# Editing a two-helix minibinder against an AraC family regulator

The starting design was an 81-residue minibinder whose two helices lay across a mostly helical face of an AraC family transcriptional regulator from Cyanophyceae. All structures and binding outcomes described here were computed rather than measured.

Target sequence: MKPKTIEKIYEARARLVAQLESPPSVLELAQQVGLCDRTLRRGFRELFGTSVIGYLTQQRLYQAKDLLSQGNYTVAEVANNVGYSHLGHFSAAFRKQFGVSPKQWMLSN

Starting binder: NEEEEDDELMEELFIFLMHFFEVHDILQAIFRRLARSGRATPEDNRFFNRFYRRLRRIARIYLRIKRQVERRERRRRRRRQ

Predicted starting complex, target first:
């Protein structure tokens, strides 16, 4: 992979992390960094071991974990804050990544 | 000139952010191992959360500055046309 392409993929990661609550679409992200959609998708798998959407999900769940630890939010509020419209989907994804439900996390952390 | 200054600033910010991401990725791997072995404490988790908040803040700063540079580039192009 060319050095300039690697830089653009890292730029795309930075843009996602900066905008987790209201992220660009994969197509928009590719346009913002000057890559075609296929190159961006491949680059994320090669450099970060996951799809663009998978990476976004992973990062949103880390933000959710932090918010739950702060104690100022319900599980439903955290799910909405990190961009989930369905609480069940959030809880399942959180459990997959961290091994416990969001509620269990909040009660023991 | 302004264009050279913008290019230098963006390169420095990008390099700094990339190093921060590298440290974050290493920290995530370490804490994952600690959690799997039952050695992660609540304080370890709070430390990781604080570091993650810093990463996000730096990424937001980078994006804000990048947008400012992009606006200046667009103005420069329009003046040359």
């Amino acid at each position: 992979m060319k050095p300039k392409t690697i830089e653009k993929i890292y730029e795309a990661r930075a843009r996602l992390v900066a905008q987790l609550e209201s992220p660009p679409s994969v197509l928009e992200l590719a346009q913002q960094v000057g890559l075609c959609d296929r190159t961006l998708r491949r680059g994320f798998r090669e450099l970060f071991g996951t799809s663009v959407i998978g990476y976004l999900t992973q990062q949103r769940l880390y933000q959710a974990k932090d918010l739950l630890s702060q104690g100022n939010y319900t599980v439903a509020e955290v799910a909405n804050n990190v961009g989930y419209s369905h609480l069940g989907h959030f809880s399942a994804a959180f459990r997959k990544q961290f091994g416990v439900s969001p509620k269990q996390w909040m009660l023991s952390n | 000139n302004e264009e050279e200054e913008d290019d230098e600033l963006m390169e420095e910010l990008f390099i700094f952010l990339m190093h921060f991401f590298e440290v974050h990725d290493i920290l995530q791997a370490i804490f994952r191992r600690l959690a799997r072995s039952g050695r992660a404490t609540p304080e370890d988790n709070r430390f990781f959360n604080r570091f993650y908040r810093r990463l996000r803040r730096i990424a937001r700063i980078y994006l804000r500055i990048k947008r400012q540079v992009e606006r200046r580039e667009r103005r420069r192009r329009r003046r040359r046309q």

On binder helix 1, F14, M18 and F21 covered the target's surface from E7 to V17, and D25 paired with target R13. On helix 2, Y52 rested against target Y62 and Q63, R56 and R60 paired with target E21, and N45 reached target W105. Each trial edited the template, meaning the best design up to that point.

## 1. Y62R

Binder Y62, on helix 2, lay against target E11. Replacing it with arginine was predicted to impair binding severely, and the edit was dropped.

The variant could not be placed reliably on the target. An arginine near a glutamate looks attractive, but the ring may have supplied packing that a flexible, charged chain could not.

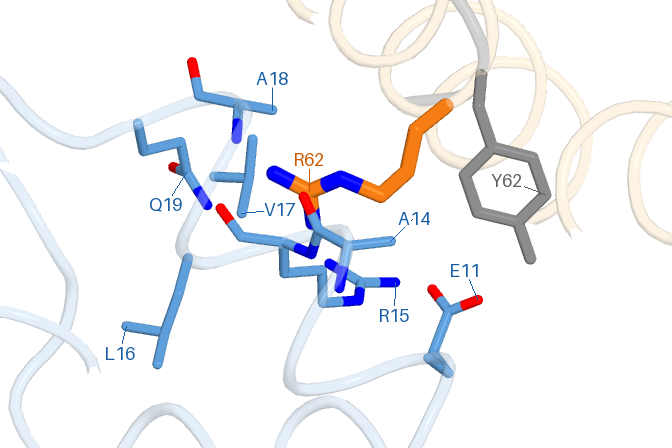
Y62R laid onto the earlier pose near target E11, A14 and R15, with the old side chain gray, the new one orange and target residues blue. Throughout, dashed lines are the polar contacts of just the one model drawn; a bond that most other predictions lack is treated as absent in the text.

## 2. R60Q

Binder R60 touched target A18 and formed a salt bridge with E21. Glutamine was predicted to be harmless but no improvement, so the template stayed.

Q60 kept the A18 contact without the salt bridge. That charge pair was apparently dispensable, perhaps because binder R56 also engaged E21.

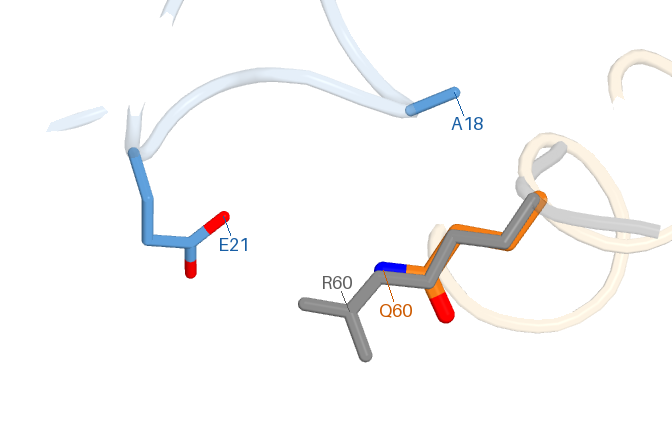
R60Q beside target A18 and E21.

## 3. N45F/Y52N/R60L

Binder N45 touched target W105, and R60 met A18 and E21. Binder Y52 hydrogen-bonded to target Q59 while leaning on Y62 and Q63. With all three replaced, the modelled interaction was about as strong as before, and none was kept.

F45 and L60 still touched W105 and A18 respectively, N52 only grazed Q59 and Y62, and binder F21 lost target V17. The contacts do not explain why these losses cost so little, though the edits may have offset one another.

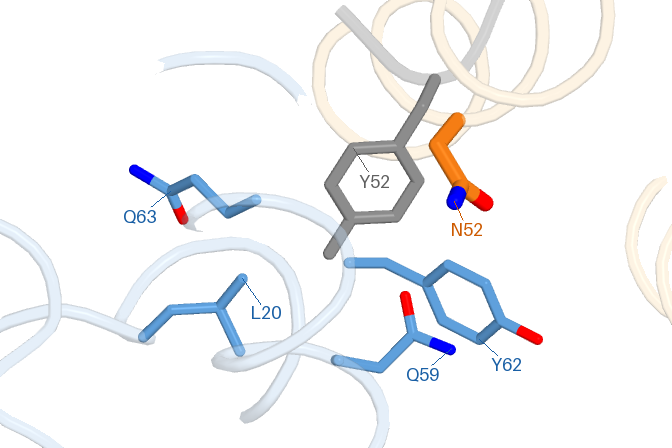
Y52N near target Q59, Y62 and Q63.

## 4. Q28L

Binder Q28, on helix 1, sat against target Y62. Leucine left predicted binding essentially unchanged and was not adopted.

L28 met the same ring, while binder N45 gained a hydrogen bond to target K65 and Y52 added packing with Q59. Either side chain seemed able to cover this aromatic surface.

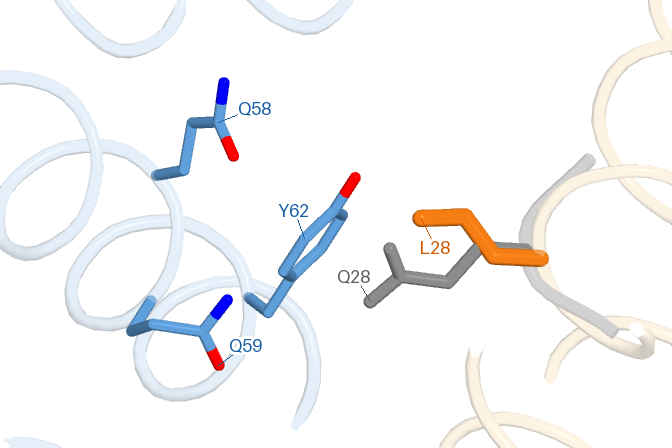
Q28L beside target Q58, Q59 and Y62.

## 5. E70D

Binder E70, far along helix 2, formed a salt bridge with target R15. Shortening it to aspartate was predicted to improve binding, and this variant became the template.

D70 had no persistent target contact. Elsewhere, binder R36 gained a hydrogen bond to the backbone of target K96 and N49 gained one to K65, while F21 lost V17. Releasing the salt bridge may have let the binder settle better at its other end.

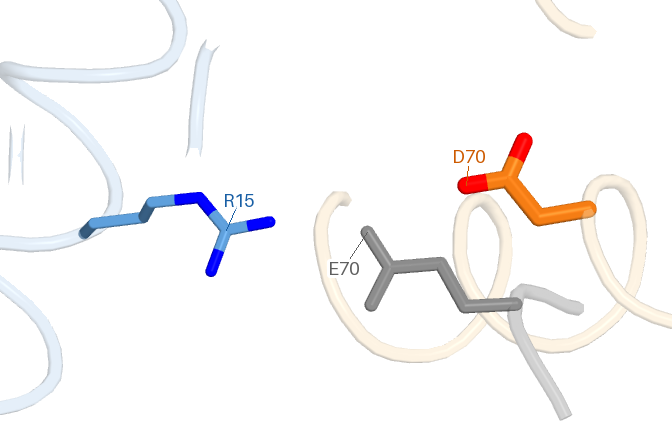
E70D near target R15.

## 6. R32Q/R56M/A59L

Binder R32 only brushed target Q58 and Q97, and A59 touched A14. Binder R56 lay against target V17 and L20, hydrogen-bonded to the V17 backbone and paired with E21. The modelled interaction got weaker, and the set was discarded.

Q32 gained hydrogen bonds to target Y62 and the Q97 backbone, and L59 touched A14 and V17. However, M56 kept only the V17 packing, and binder Y52 lost contacts with target Q59 and Y62. Methionine cannot reproduce arginine's polar interactions, a plausible cause that was not tested alone.

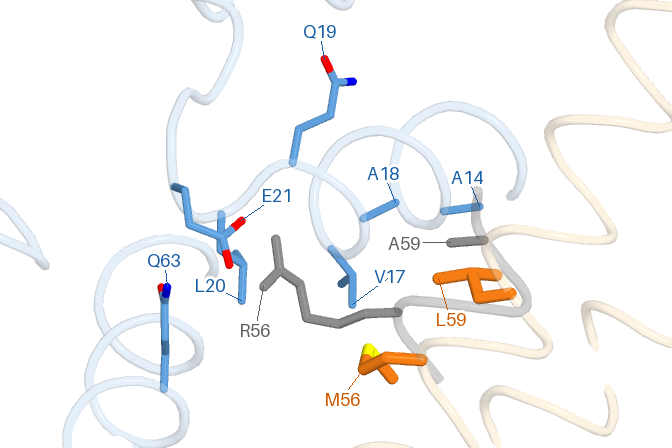
R56M/A59L near target A14, V17, L20 and E21.

## 7. F14H/M18V/Y52S

Binder F14 covered target E7 and Y10, M18 also met Y10, and Y52 engaged the Q59 backbone, Y62 and Q63. Together the edits were predicted to be harmful, so the template stood.

H14 and V18 retained their partners, but S52 made no lasting contact, and the recently gained hydrogen bonds from binder R36 and N49 vanished. Serine was probably too small to replace the ring. Still, Y52N had been tolerated in trial 3, so the more polar H14 may have contributed.

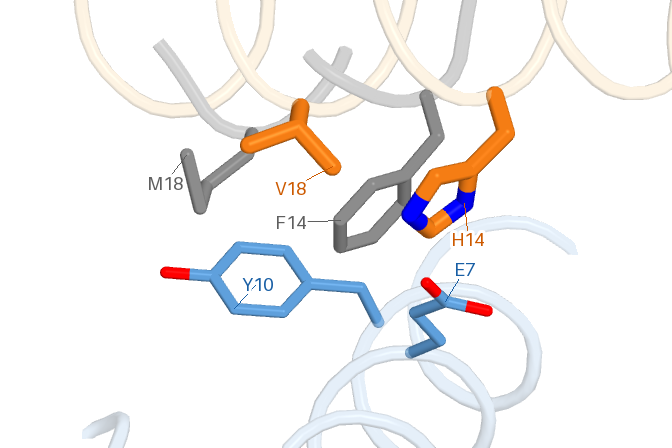
F14H/M18V beside target E7 and Y10.

## 8. M18V/R32T

Binder M18 rested on target Y10, while R32 made only glancing contact with Q58 and Q97. This pair was predicted to be helpful, and both edits joined E70D in the template.

V18 still touched Y10, and T32 hydrogen-bonded to target Y62, as did the backbone of binder Q28. Binder R36 settled against target Q97 and F98. A short polar residue at 32 may have let helix 1 approach more closely, although neither edit was isolated.

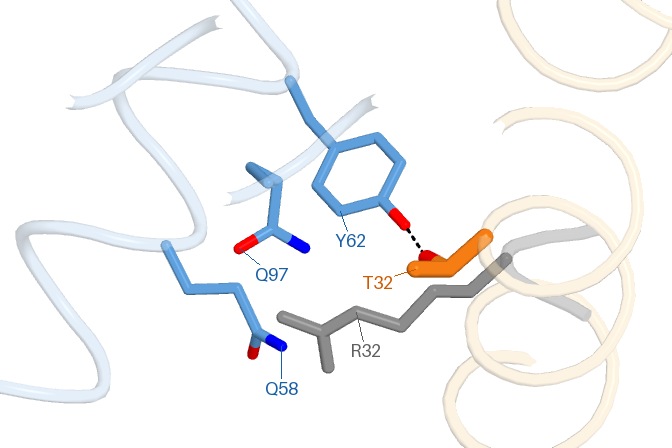
R32T among target Q58, Y62 and Q97.

## 9. A59V

Binder A59 faced target A14 and V17 from helix 2. Valine made no appreciable difference to predicted binding, and alanine stayed.

V59 touched the same two residues, while binder R60 lost its packing with A18. The patch apparently had room for a little more bulk without rewarding it.

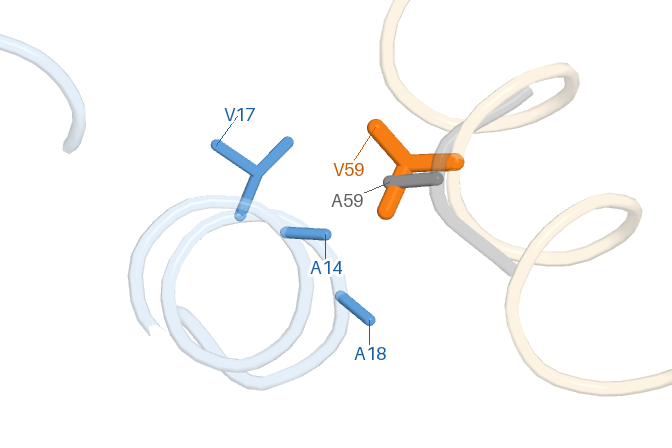
A59V facing target A14, V17 and A18.

## 10. A35G/Y52V

Binder A35 scarcely reached target F98 and W105, whereas Y52 engaged Q59, Y62 and Q63. The combination was predicted to be very harmful and was rejected.

No dependable bound arrangement emerged, so new contacts could not be assigned. Glycine and valine are both poorer helix formers than alanine, and both edits removed side-chain surface. Weakening the two helices' packing at once may have been too much.

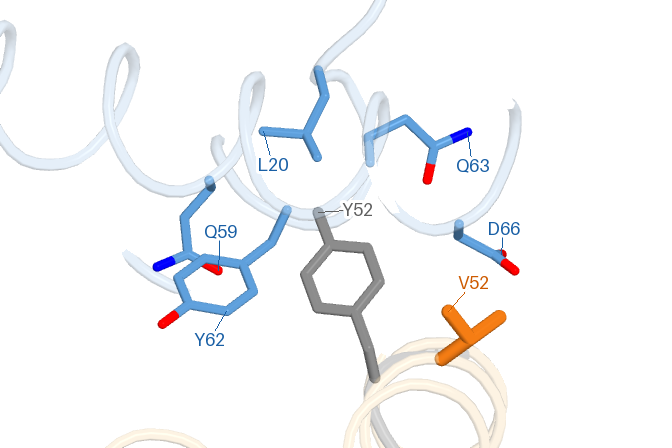
Y52V laid onto the earlier pose near target Q59, Y62 and Q63.

## 11. R60E

By now binder R60 contacted only target A18. Reversing its charge was predicted to be harmless, with no gain to carry forward.

E60 merely skimmed A18. Along with the earlier glutamine and leucine, this suggested that position 60 contributed little.

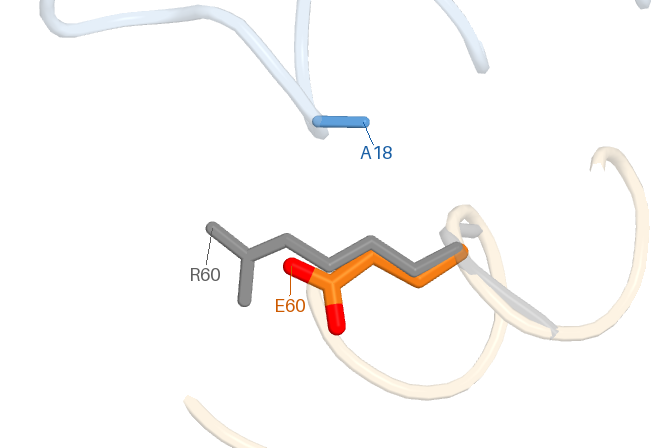
R60E beside target A18.

## 12. P42R

Binder P42, at the start of helix 2, lay just within reach of target N109. With arginine there, the modelled interaction held about level, and the template was retained.

R42 only brushed target S108 and N109, probably too peripheral a contact to matter.

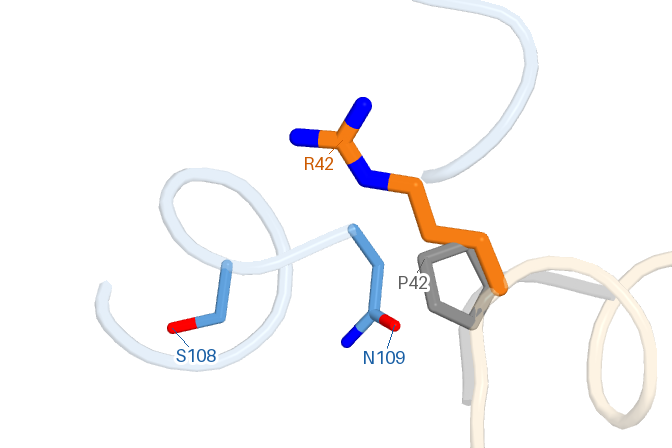
P42R near target S108 and N109.

## 13. A35V/N45D/L55Y

Binder A35 grazed target F98 and W105, N45 hydrogen-bonded to K65 and S69 while touching W105, and L55 lay on V17. The modelled interaction got stronger, and all three edits entered the template.

V35 now nestled against F98 and W105, which binder F31 relinquished. D45 formed a salt bridge with K65 and kept S69 and W105. Binder Y55 lay against target R13 and V17 and hydrogen-bonded to R13 and the target's own Y55. Each change looked chemically suitable, adding hydrophobic bulk, complementary charge or a polar ring, but their contributions could not be separated.

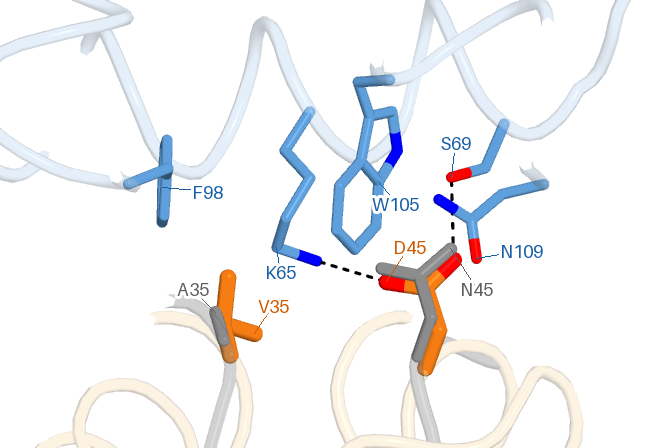
A35V/N45D among target K65, S69, F98 and W105.

## 14. K66S

Binder K66 lay along target E11 and formed a salt bridge with it. Serine was predicted to impair binding, so lysine remained.

S66 hardly reached E11. The loss of both length and positive charge likely explained the result, and showed that this salt bridge position was less expendable than 60 or 70.

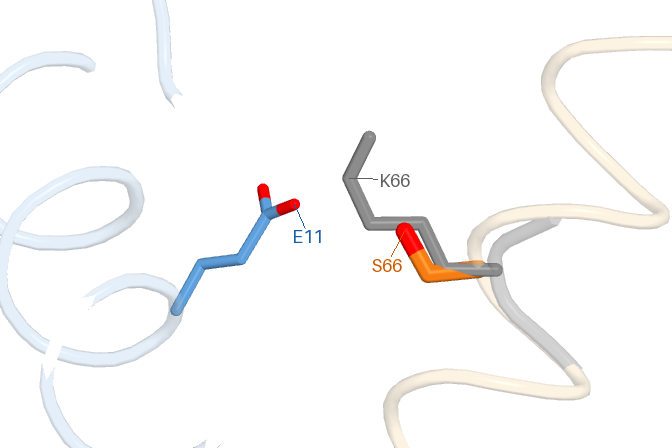
K66S beside target E11.

## 15. F14Y/L17V/F21Q

On helix 1, binder F14 covered target I6, E7 and Y10, L17 brushed Y10, and F21 lay across Y10, R13 and A14. The modelled interaction became far weaker, and the edits were dropped.

Y14 lost I6, and binder V17 had no stable contact. Q21 kept Y10 and R13, even hydrogen-bonding to R13, but lost A14, while binder Y55 lost its R13 packing. The new hydrogen bond apparently could not compensate for thinning this hydrophobic cluster.

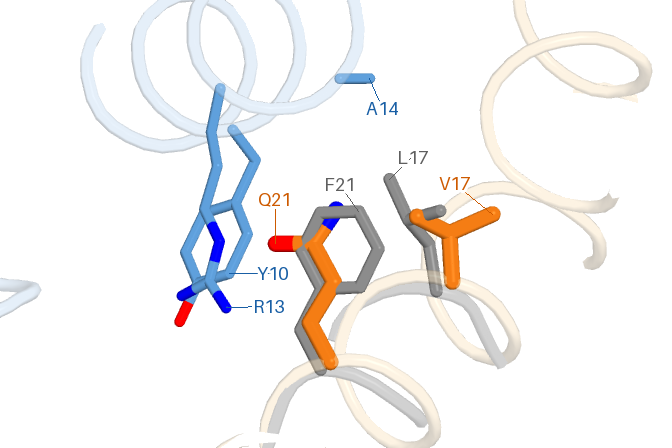
L17V/F21Q near target Y10, R13 and A14.

## 16. Q28K/R53Y

Binder Q28 hydrogen-bonded to target Q58 and Q59 and touched Y62, while R53 paired with D66. Changing both was predicted to be harmful, and neither edit was kept.

K28 held Q58 and Y62 but lost Q59, and Y53 found no steady partner. Since position 28 had accepted leucine in an earlier template, the lost salt bridge seemed the likelier cause, though lysine's charge could also have mattered.

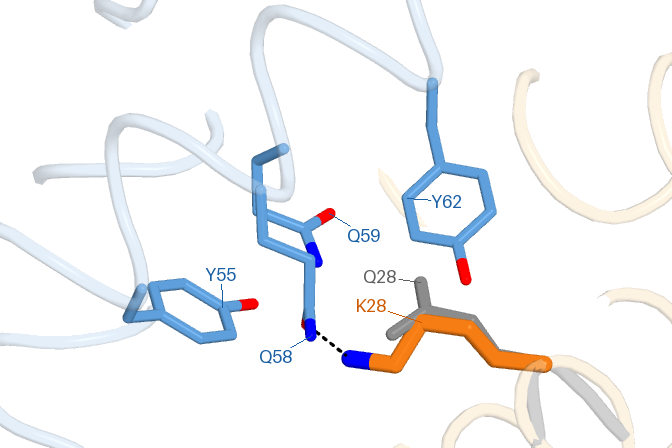
Q28K near target Q58, Q59 and Y62.

## The final design and what the target wants

The best design came from trial 13 and carried M18V/R32T/A35V/N45D/L55Y/E70D. It was predicted to bind far better than the start, with a confidently modelled interface.

Final binder: NEEEEDDELMEELFIFLVHFFEVHDILQAIFTRLVRSGRATPEDDRFFNRFYRRYRRIARIYLRIKRQVDRRERRRRRRRQ

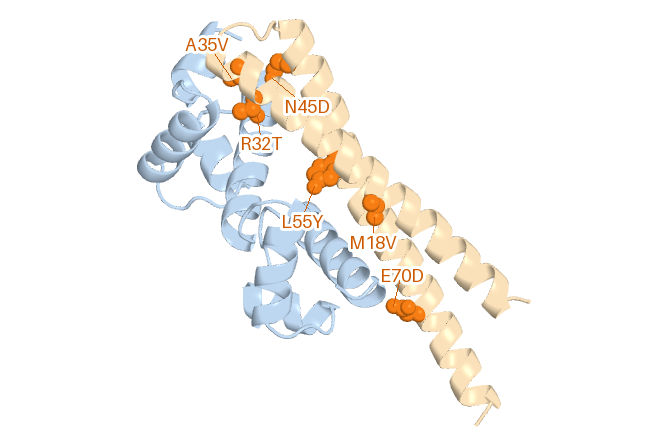
The final complex, with the target pale blue, the binder pale orange and side chains that differ from the start as orange spheres.

The predictions favor hydrophobic cover around target Y10, supplied by binder F14 and F21, with valine sufficient at 18. They also favor tyrosines that both pack and hydrogen-bond: binder Y52 at target Q59, Y62 and Q63, and binder Y55 at R13 and V17. A short polar residue at binder 32 suits target Y62, and a compact hydrophobe at 35 suits F98 and W105. Most of these preferences rest on combined edits.

The favored charge pattern places binder D45 at target K65, R53 at D66, R56 at E21 and K66 at E11. Binder D25 also pairs with target R13 but was never varied. Binder positions 42 and 60 appear tolerant, and at 70 a shorter acid is preferred despite losing a salt bridge.

The predictions argue against arginine at binder 62, serine at 66, a more polar cluster at 14 and 21, and shrinking 35 and 52 together.